Client: The target is an SCF E3 ubiquitin ligase subunit: MVLLTTSDNEQFNADREVVERSVLIKNMLEDVGESDQAIPLPNVSSAVLKKVLEYCEHHRGEPLPSADAEQNQDETRKRTTDISEWDQKFISVDQEMLFEIILAANYLDIKSLLDVGCKTVANMIKGKTPEEIRKLFNIVNDFTPEEEAQIKKENEWAEDR

The starting nanobody, numbered sequentially, is: QVQLVESGGGLVQAGDSLRLSCAASGRTGGILIMAWFRQAPGKEREFVAAIMRFNSYTYYADSVRGRFTISKDNAKNTVNLRMNSLKSEDTAIYYCAALRLERGSSGSSRRSLFYWGQGTQVTVSS

Predicted structure:
């Protein structure tokens, strides 16, 4: 069992096999070795971590793509927008949660979950006009100058400025 | 702000190949997806292809599957669309697009920003 601490200071106790579907957590566990201390996840809230652990639990025991990661062995799946029935139901969440799951999957390096999230976004934009996409997402041109300034100020602490 | 600049459009004959390029500049951190859309005269803009910034996963519209290939160079913040076996129905303005994620005011919500390039004309004569 592995103890995790979220950005909102909630603790989760999860099976090692489940959480090691995250390459980030797997590498941290290899570096720390034997420890009772919680692994801090400062960029993942408890609500998001619940969804991530639900995904990882459902896919328990499936082969990790680490041996052939970023290679073309999944080309058919990469070139379609197909998402399994369970994964479709799992990712049927509001847009804010969808983006939080995508960011968490990227941070935690859970490639299959990141793929499900990104396919979902690709499906949302597929066949839509620019006006429909703008209504679906919050686009900069819909903000007042003050709102744009506030968003820019709050994003200045983001790593990828 | 993210600026997207397309290049590589032009006039070609059916069966030819063409390569489009899109360079992203500005606040390119946080870009999750880069994509190509196209708009033929008198038709709605439609999805063509997309690629993830963080991995090699790609997505294609059925109408271009097997003929078009999207690729990226993350170091140069560019995405390319190689178009083979061009047909007259591929005639369109091709737009580069990027989805960038931004953090909201409290840090507990996010907003998405979808950026568009100015477009590049591709004309396929029969």

Consultant: All structures and binding effects here are computational predictions, not experimental measurements.

Client: The first step is I33L in the binder's CDR1, where isoleucine rests against target V121. Is it predicted to enhance affinity, reduce it or leave it unchanged?

Consultant: To enhance it, so this becomes the incumbent, the best design so far. The pose shifts, and both L33 and framework F47 meet target I125. Leucine branches farther from the backbone, which may suit this hydrophobic helix face.

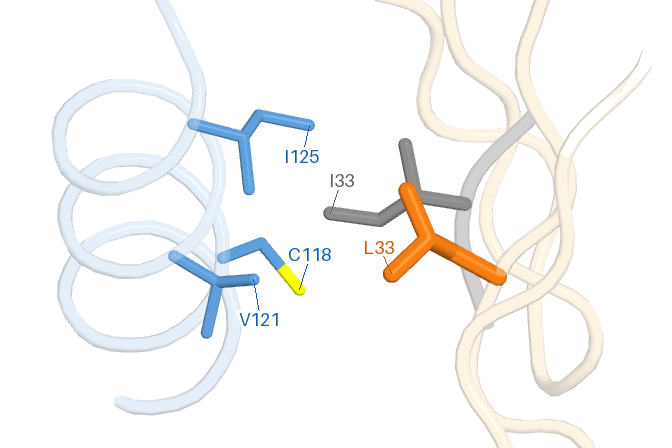
I33L near target C118, V121 and I125, with the old side chain gray, the new one orange and target residues blue. Throughout, dashed lines are the polar contacts of just the one model drawn; some don't hold up in repeat predictions, and the text doesn't count them.

Client: F54H changes a CDR2 ring lying against target L103 and N106. Which describes the prediction, a stronger binder than the incumbent or a weaker one?

Consultant: A weaker one. No reliable pose emerges, but the smaller, more polar histidine plausibly covers that leucine less well.

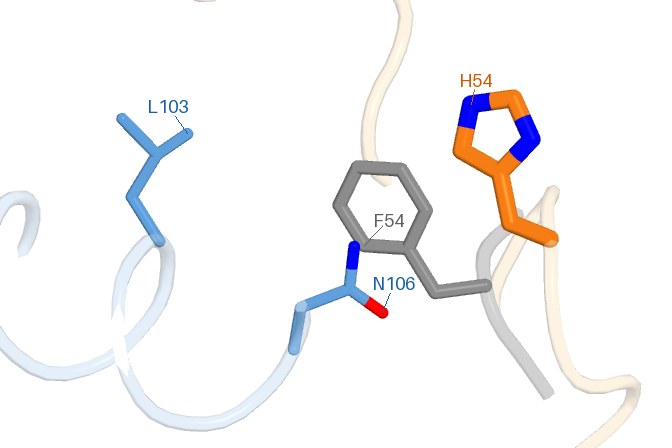
F54H with target L103 and N106.

Client: F54H+F114W adds a CDR3 replacement. F114 touches target I133 and F137, and its backbone hydrogen-bonds to target N138. Is the binder expected to attach better?

Consultant: No, far less well, with no dependable pose. The drop exceeds that of F54H alone, hinting that tryptophan is too bulky here.

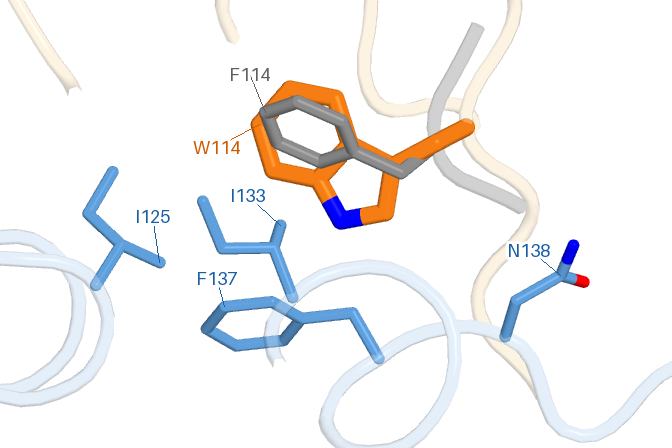
F114W with target I125, I133, F137 and N138.

Client: In N55Y+G104Q, CDR2's N55 touches target L114, while CDR3's G104 has no steady contact. Is this a stronger binder in the model?

Consultant: No, weaker. The pose is uncertain, so contacts cannot explain the loss or assign it to either replacement.

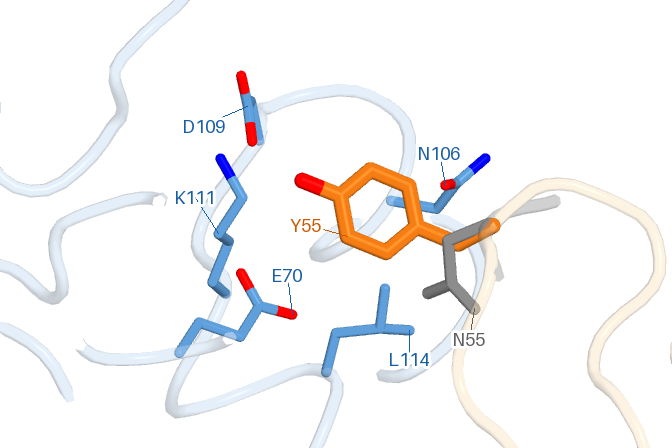
N55Y laid onto the earlier pose, with target E70, N106, D109, K111 and L114.

Client: L32F+L33P alters CDR1 leucines that meet target F99 and I125, respectively. How would you categorise the predicted effect?

Consultant: Affinity-reducing, again without a trustworthy pose. Phenylalanine could crowd the interface, or proline could distort the backbone, but neither is tested alone.

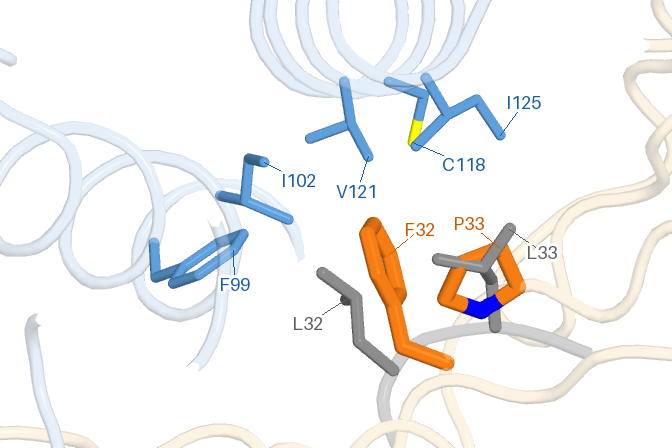
L32F+L33P with target F99, I102, C118, V121 and I125.

Client: M52K replaces a CDR2 methionine that sits against target C118. Stronger or weaker in the prediction?

Consultant: Far weaker. The model settles on no clear pose. Lysine probably brings a charge into a nonpolar spot, where shedding water is costly.

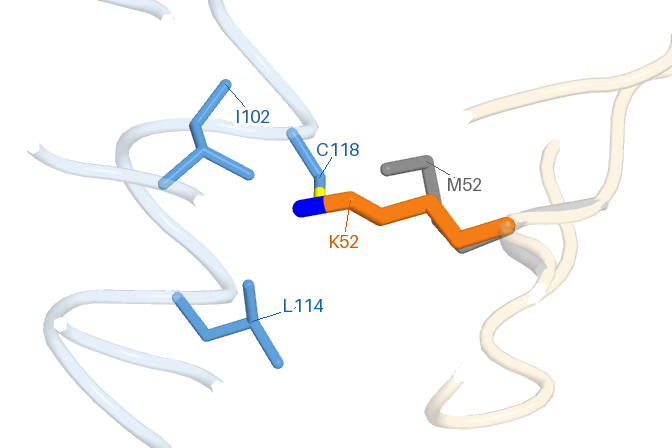
M52K laid onto the earlier pose, with target I102, L114 and C118.

Client: R110V changes a CDR3 arginine that touches target E100 and L103 and forms a salt bridge with that glutamate. Is attachment predicted to improve?

Consultant: Yes, and this is the new incumbent. In a shifted pose, V110 lies against target F99 and E100. A compact hydrophobic group may be worth more here than a salt bridge, which competes with water.

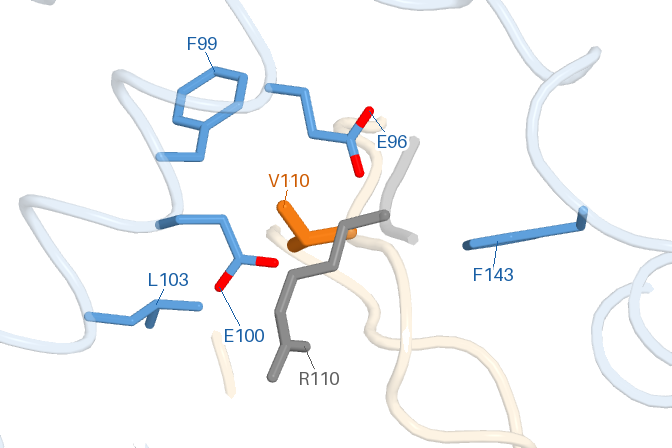
R110V with target E96, F99, E100, L103 and F143.

Client: F54H comes next, on this incumbent, where F54 reaches target I102, N106 and L114. Is it computed to bind more strongly?

Consultant: No, more weakly. The binder moves, and histidine keeps only target L114, suggesting that it fills the site less well.

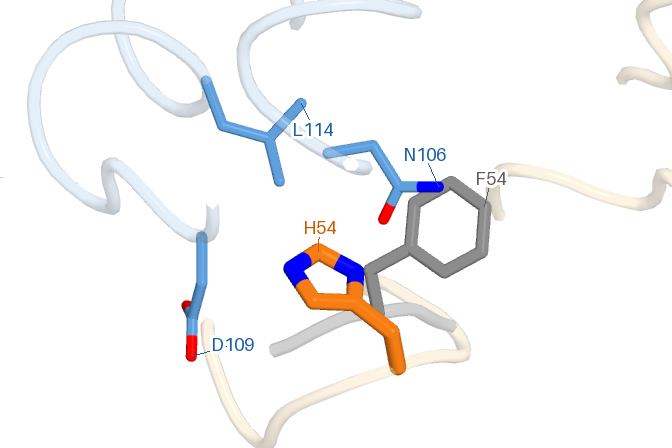
F54H with target N106, D109 and L114, the old binder laid onto the new pose.

Client: For N55A+R111I, N55 now hydrogen-bonds to target D115, and CDR3's R111 has no steady partner. Which category does the prediction give?

Consultant: Affinity-reducing. I111 reaches target V140 and F143, but A55 makes no lasting contact. As the pose shifts, binder F54 leaves target L114 and binder Y57 loses its hydrogen bond to target D115. These CDR2 losses may outweigh the gain, though either replacement could be responsible.

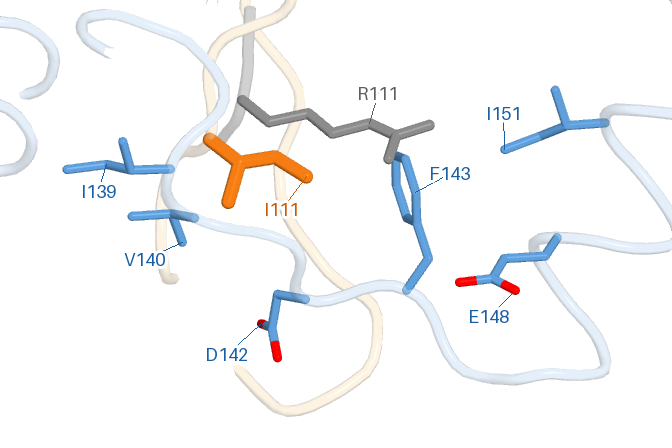
R111I with target I139, V140, D142, F143, E148 and I151.

Client: S56D+Y57G is in CDR2. S56 has no steady contact, while Y57 leans on target D115 and hydrogen-bonds to it. Is the modelled binder stronger or weaker?

Consultant: Stronger, and both replacements join the incumbent. Neither new residue steadily touches the target, so contacts do not explain the gain. Glycine might relax the turn, or aspartate might favor nearby target lysines, but their effects cannot be separated.

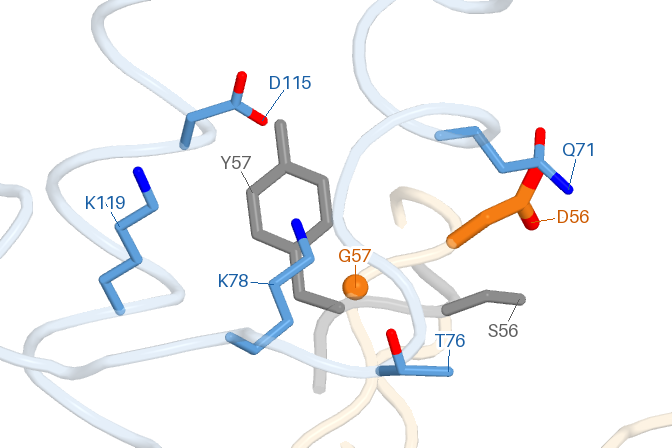
S56D+Y57G with target Q71, T76, K78, D115 and K119.

Client: What about F54H now, with F54 contacting target I102, L103, N106 and L114? Is the binder expected to hold on better?

Consultant: No, much less well. Histidine retains only target N106. The shifted pose adds contacts for binder Y59 and V110, but binder L32 and L33 lose target V121 and I125. Histidine fares worse on each incumbent tried, so this site seems to need a nonpolar ring.

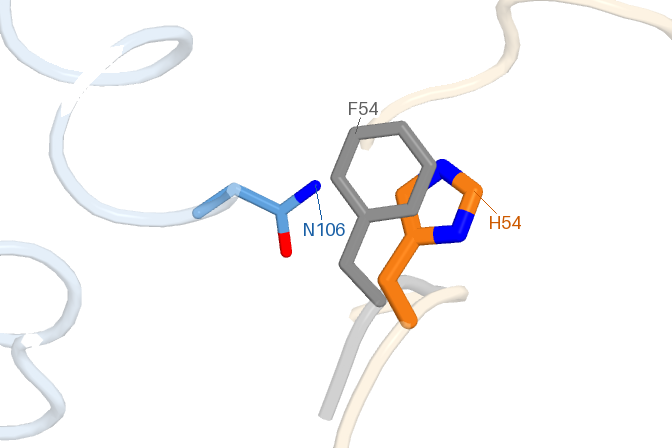
F54H with target N106, the old binder laid onto the new pose.

Client: F114V replaces the ring against target I133, F137 and I139, at a position making backbone hydrogen bonds with target N138 and V140. Is it a stronger predicted binder?

Consultant: No, far weaker. Valine keeps only target F137, and the backbone pairing disappears. The pose shifts, bringing binder V110 onto target F99 and L103 but taking binder R45 off target P130. Valine is probably too short to seat this stretch of CDR3.

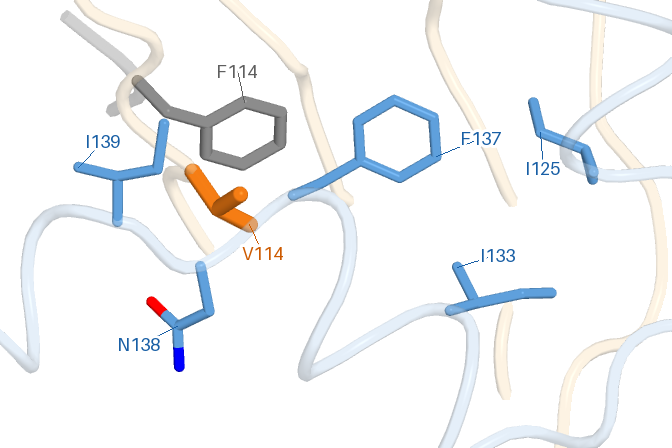
F114V with target I125, I133, F137, N138 and I139.

Client: Take N55A alone, where N55 now just grazes target L114, D115 and C118. How is its computed effect categorised?

Consultant: Affinity-reducing. Alanine still brushes target D115 and C118, but the pose changes: binder F54 loses target I102 and L103, and binder L32 loses target F99. Asparagine may help shape the loop that presents F54.

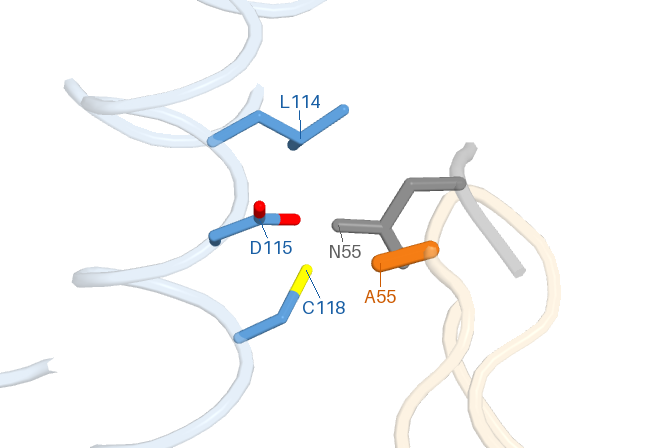
N55A with target L114, D115 and C118.

Client: L101V shortens a CDR3 leucine that spans target F99 and L103. Does the prediction make it stronger or weaker?

Consultant: Much weaker. Valine reaches only target F99. In the altered pose, binder R111, S112 and W116 gain contacts, but L113 leaves target V140 and F114 loses its backbone bond to target N138. Leucine's reach seems to keep the whole loop in place.

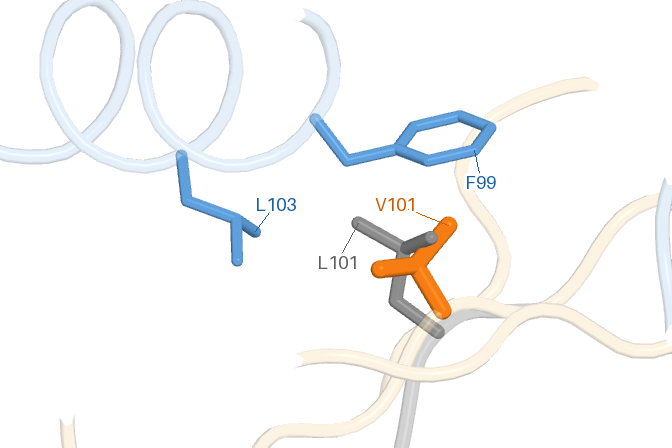
L101V with target F99 and L103, the old binder laid onto the new pose.

Client: Y59N changes a CDR2 tyrosine resting on target K119 and A122. Does the modelled binder attach better?

Consultant: No, less well. N59 hydrogen-bonds to target N123 and touches target K126, and binder D62 gains a salt bridge with that lysine. However, the shift takes binder F54 off target L103. The polar gains apparently cannot replace the ring's broad packing.

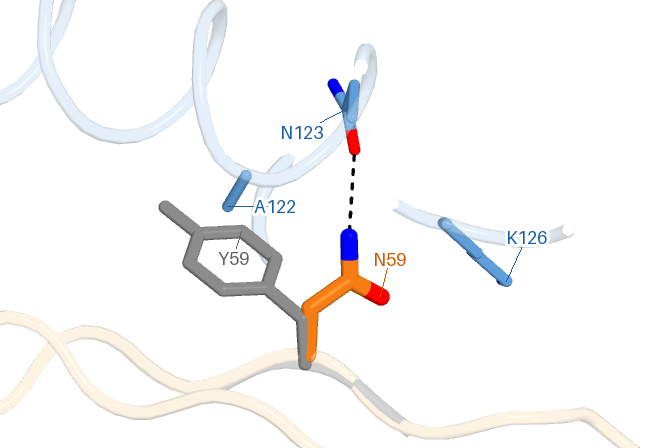
Y59N with target A122, N123 and K126, the old binder laid onto the new pose.

Client: N55A+F114V combines replacements at the light contact near target D115 and the ring beside target I133, F137 and I139. Is it predicted to be stronger?

Consultant: No, far weaker, with no reliable pose. Each is unfavorable alone, and nothing suggests that one rescues the other.

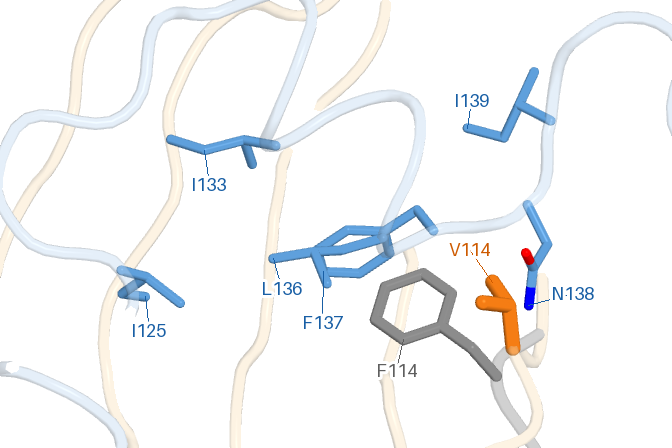
F114V with target I125, I133, L136, F137, N138 and I139.

Client: Y59M puts methionine in place of the tyrosine on target K119 and A122. What is its predicted category?

Consultant: Affinity-reducing. Methionine touches target A122 and K126 but not K119. The pose moves, and binder F114 loses target I139 and its backbone bond to target V140. Both a polar and a flexible nonpolar substitute fall short, so the flat ring probably matters.

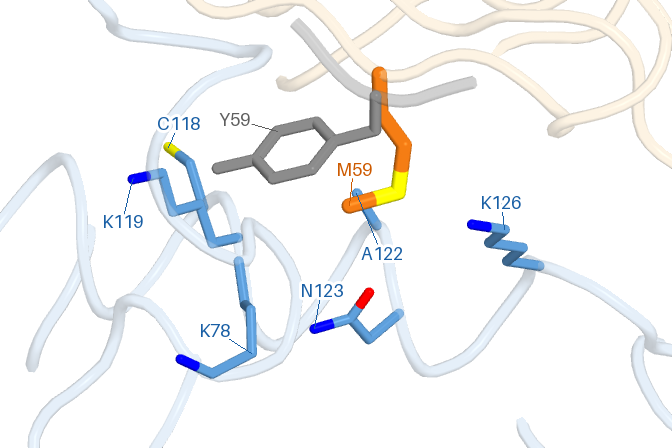
Y59M with target K78, C118, K119, A122, N123 and K126.

Client: Which design is best overall?

Consultant: I33L+S56D+Y57G+R110V, predicted to bind far better than the start, with moderate confidence in its interface. Its sequence is: QVQLVESGGGLVQAGDSLRLSCAASGRTGGILLMAWFRQAPGKEREFVAAIMRFNDGTYYADSVRGRFTISKDNAKNTVNLRMNSLKSEDTAIYYCAALRLERGSSGSSVRSLFYWGQGTQVTVSS

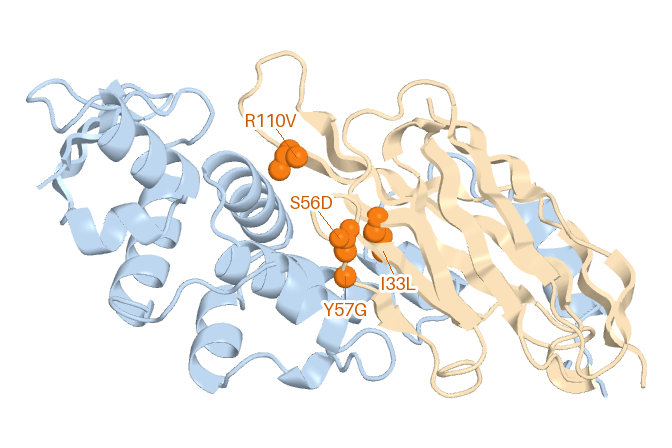
The final complex, with the target pale blue, the binder pale orange and side chains that differ from the start as orange spheres.

Client: What does this target want from a binder?

Consultant: The predictions favor well-fitted hydrophobic side chains across its helices. Binder F54 covers target I102, L103, N106 and L114, while binder L101 spans target F99 and L103. Binder F114 sits against target I133, F137 and I139, with its backbone paired to the target's loop. Around these, the binder does best with leucine at 33 for target I125, methionine at 52 for target C118, tyrosine at 59 for target K119 and A122, and valine at 110 beside target E100. Asparagine is preferred at 55, and D56 with G57 is favored as a pair.

They argue against a charge at binder position 52, histidine at 54, shorter side chains at 101 or 114, and probably tryptophan at 114. Extra hydrogen bonds or salt bridges appear to be a poor trade when they cost hydrophobic packing.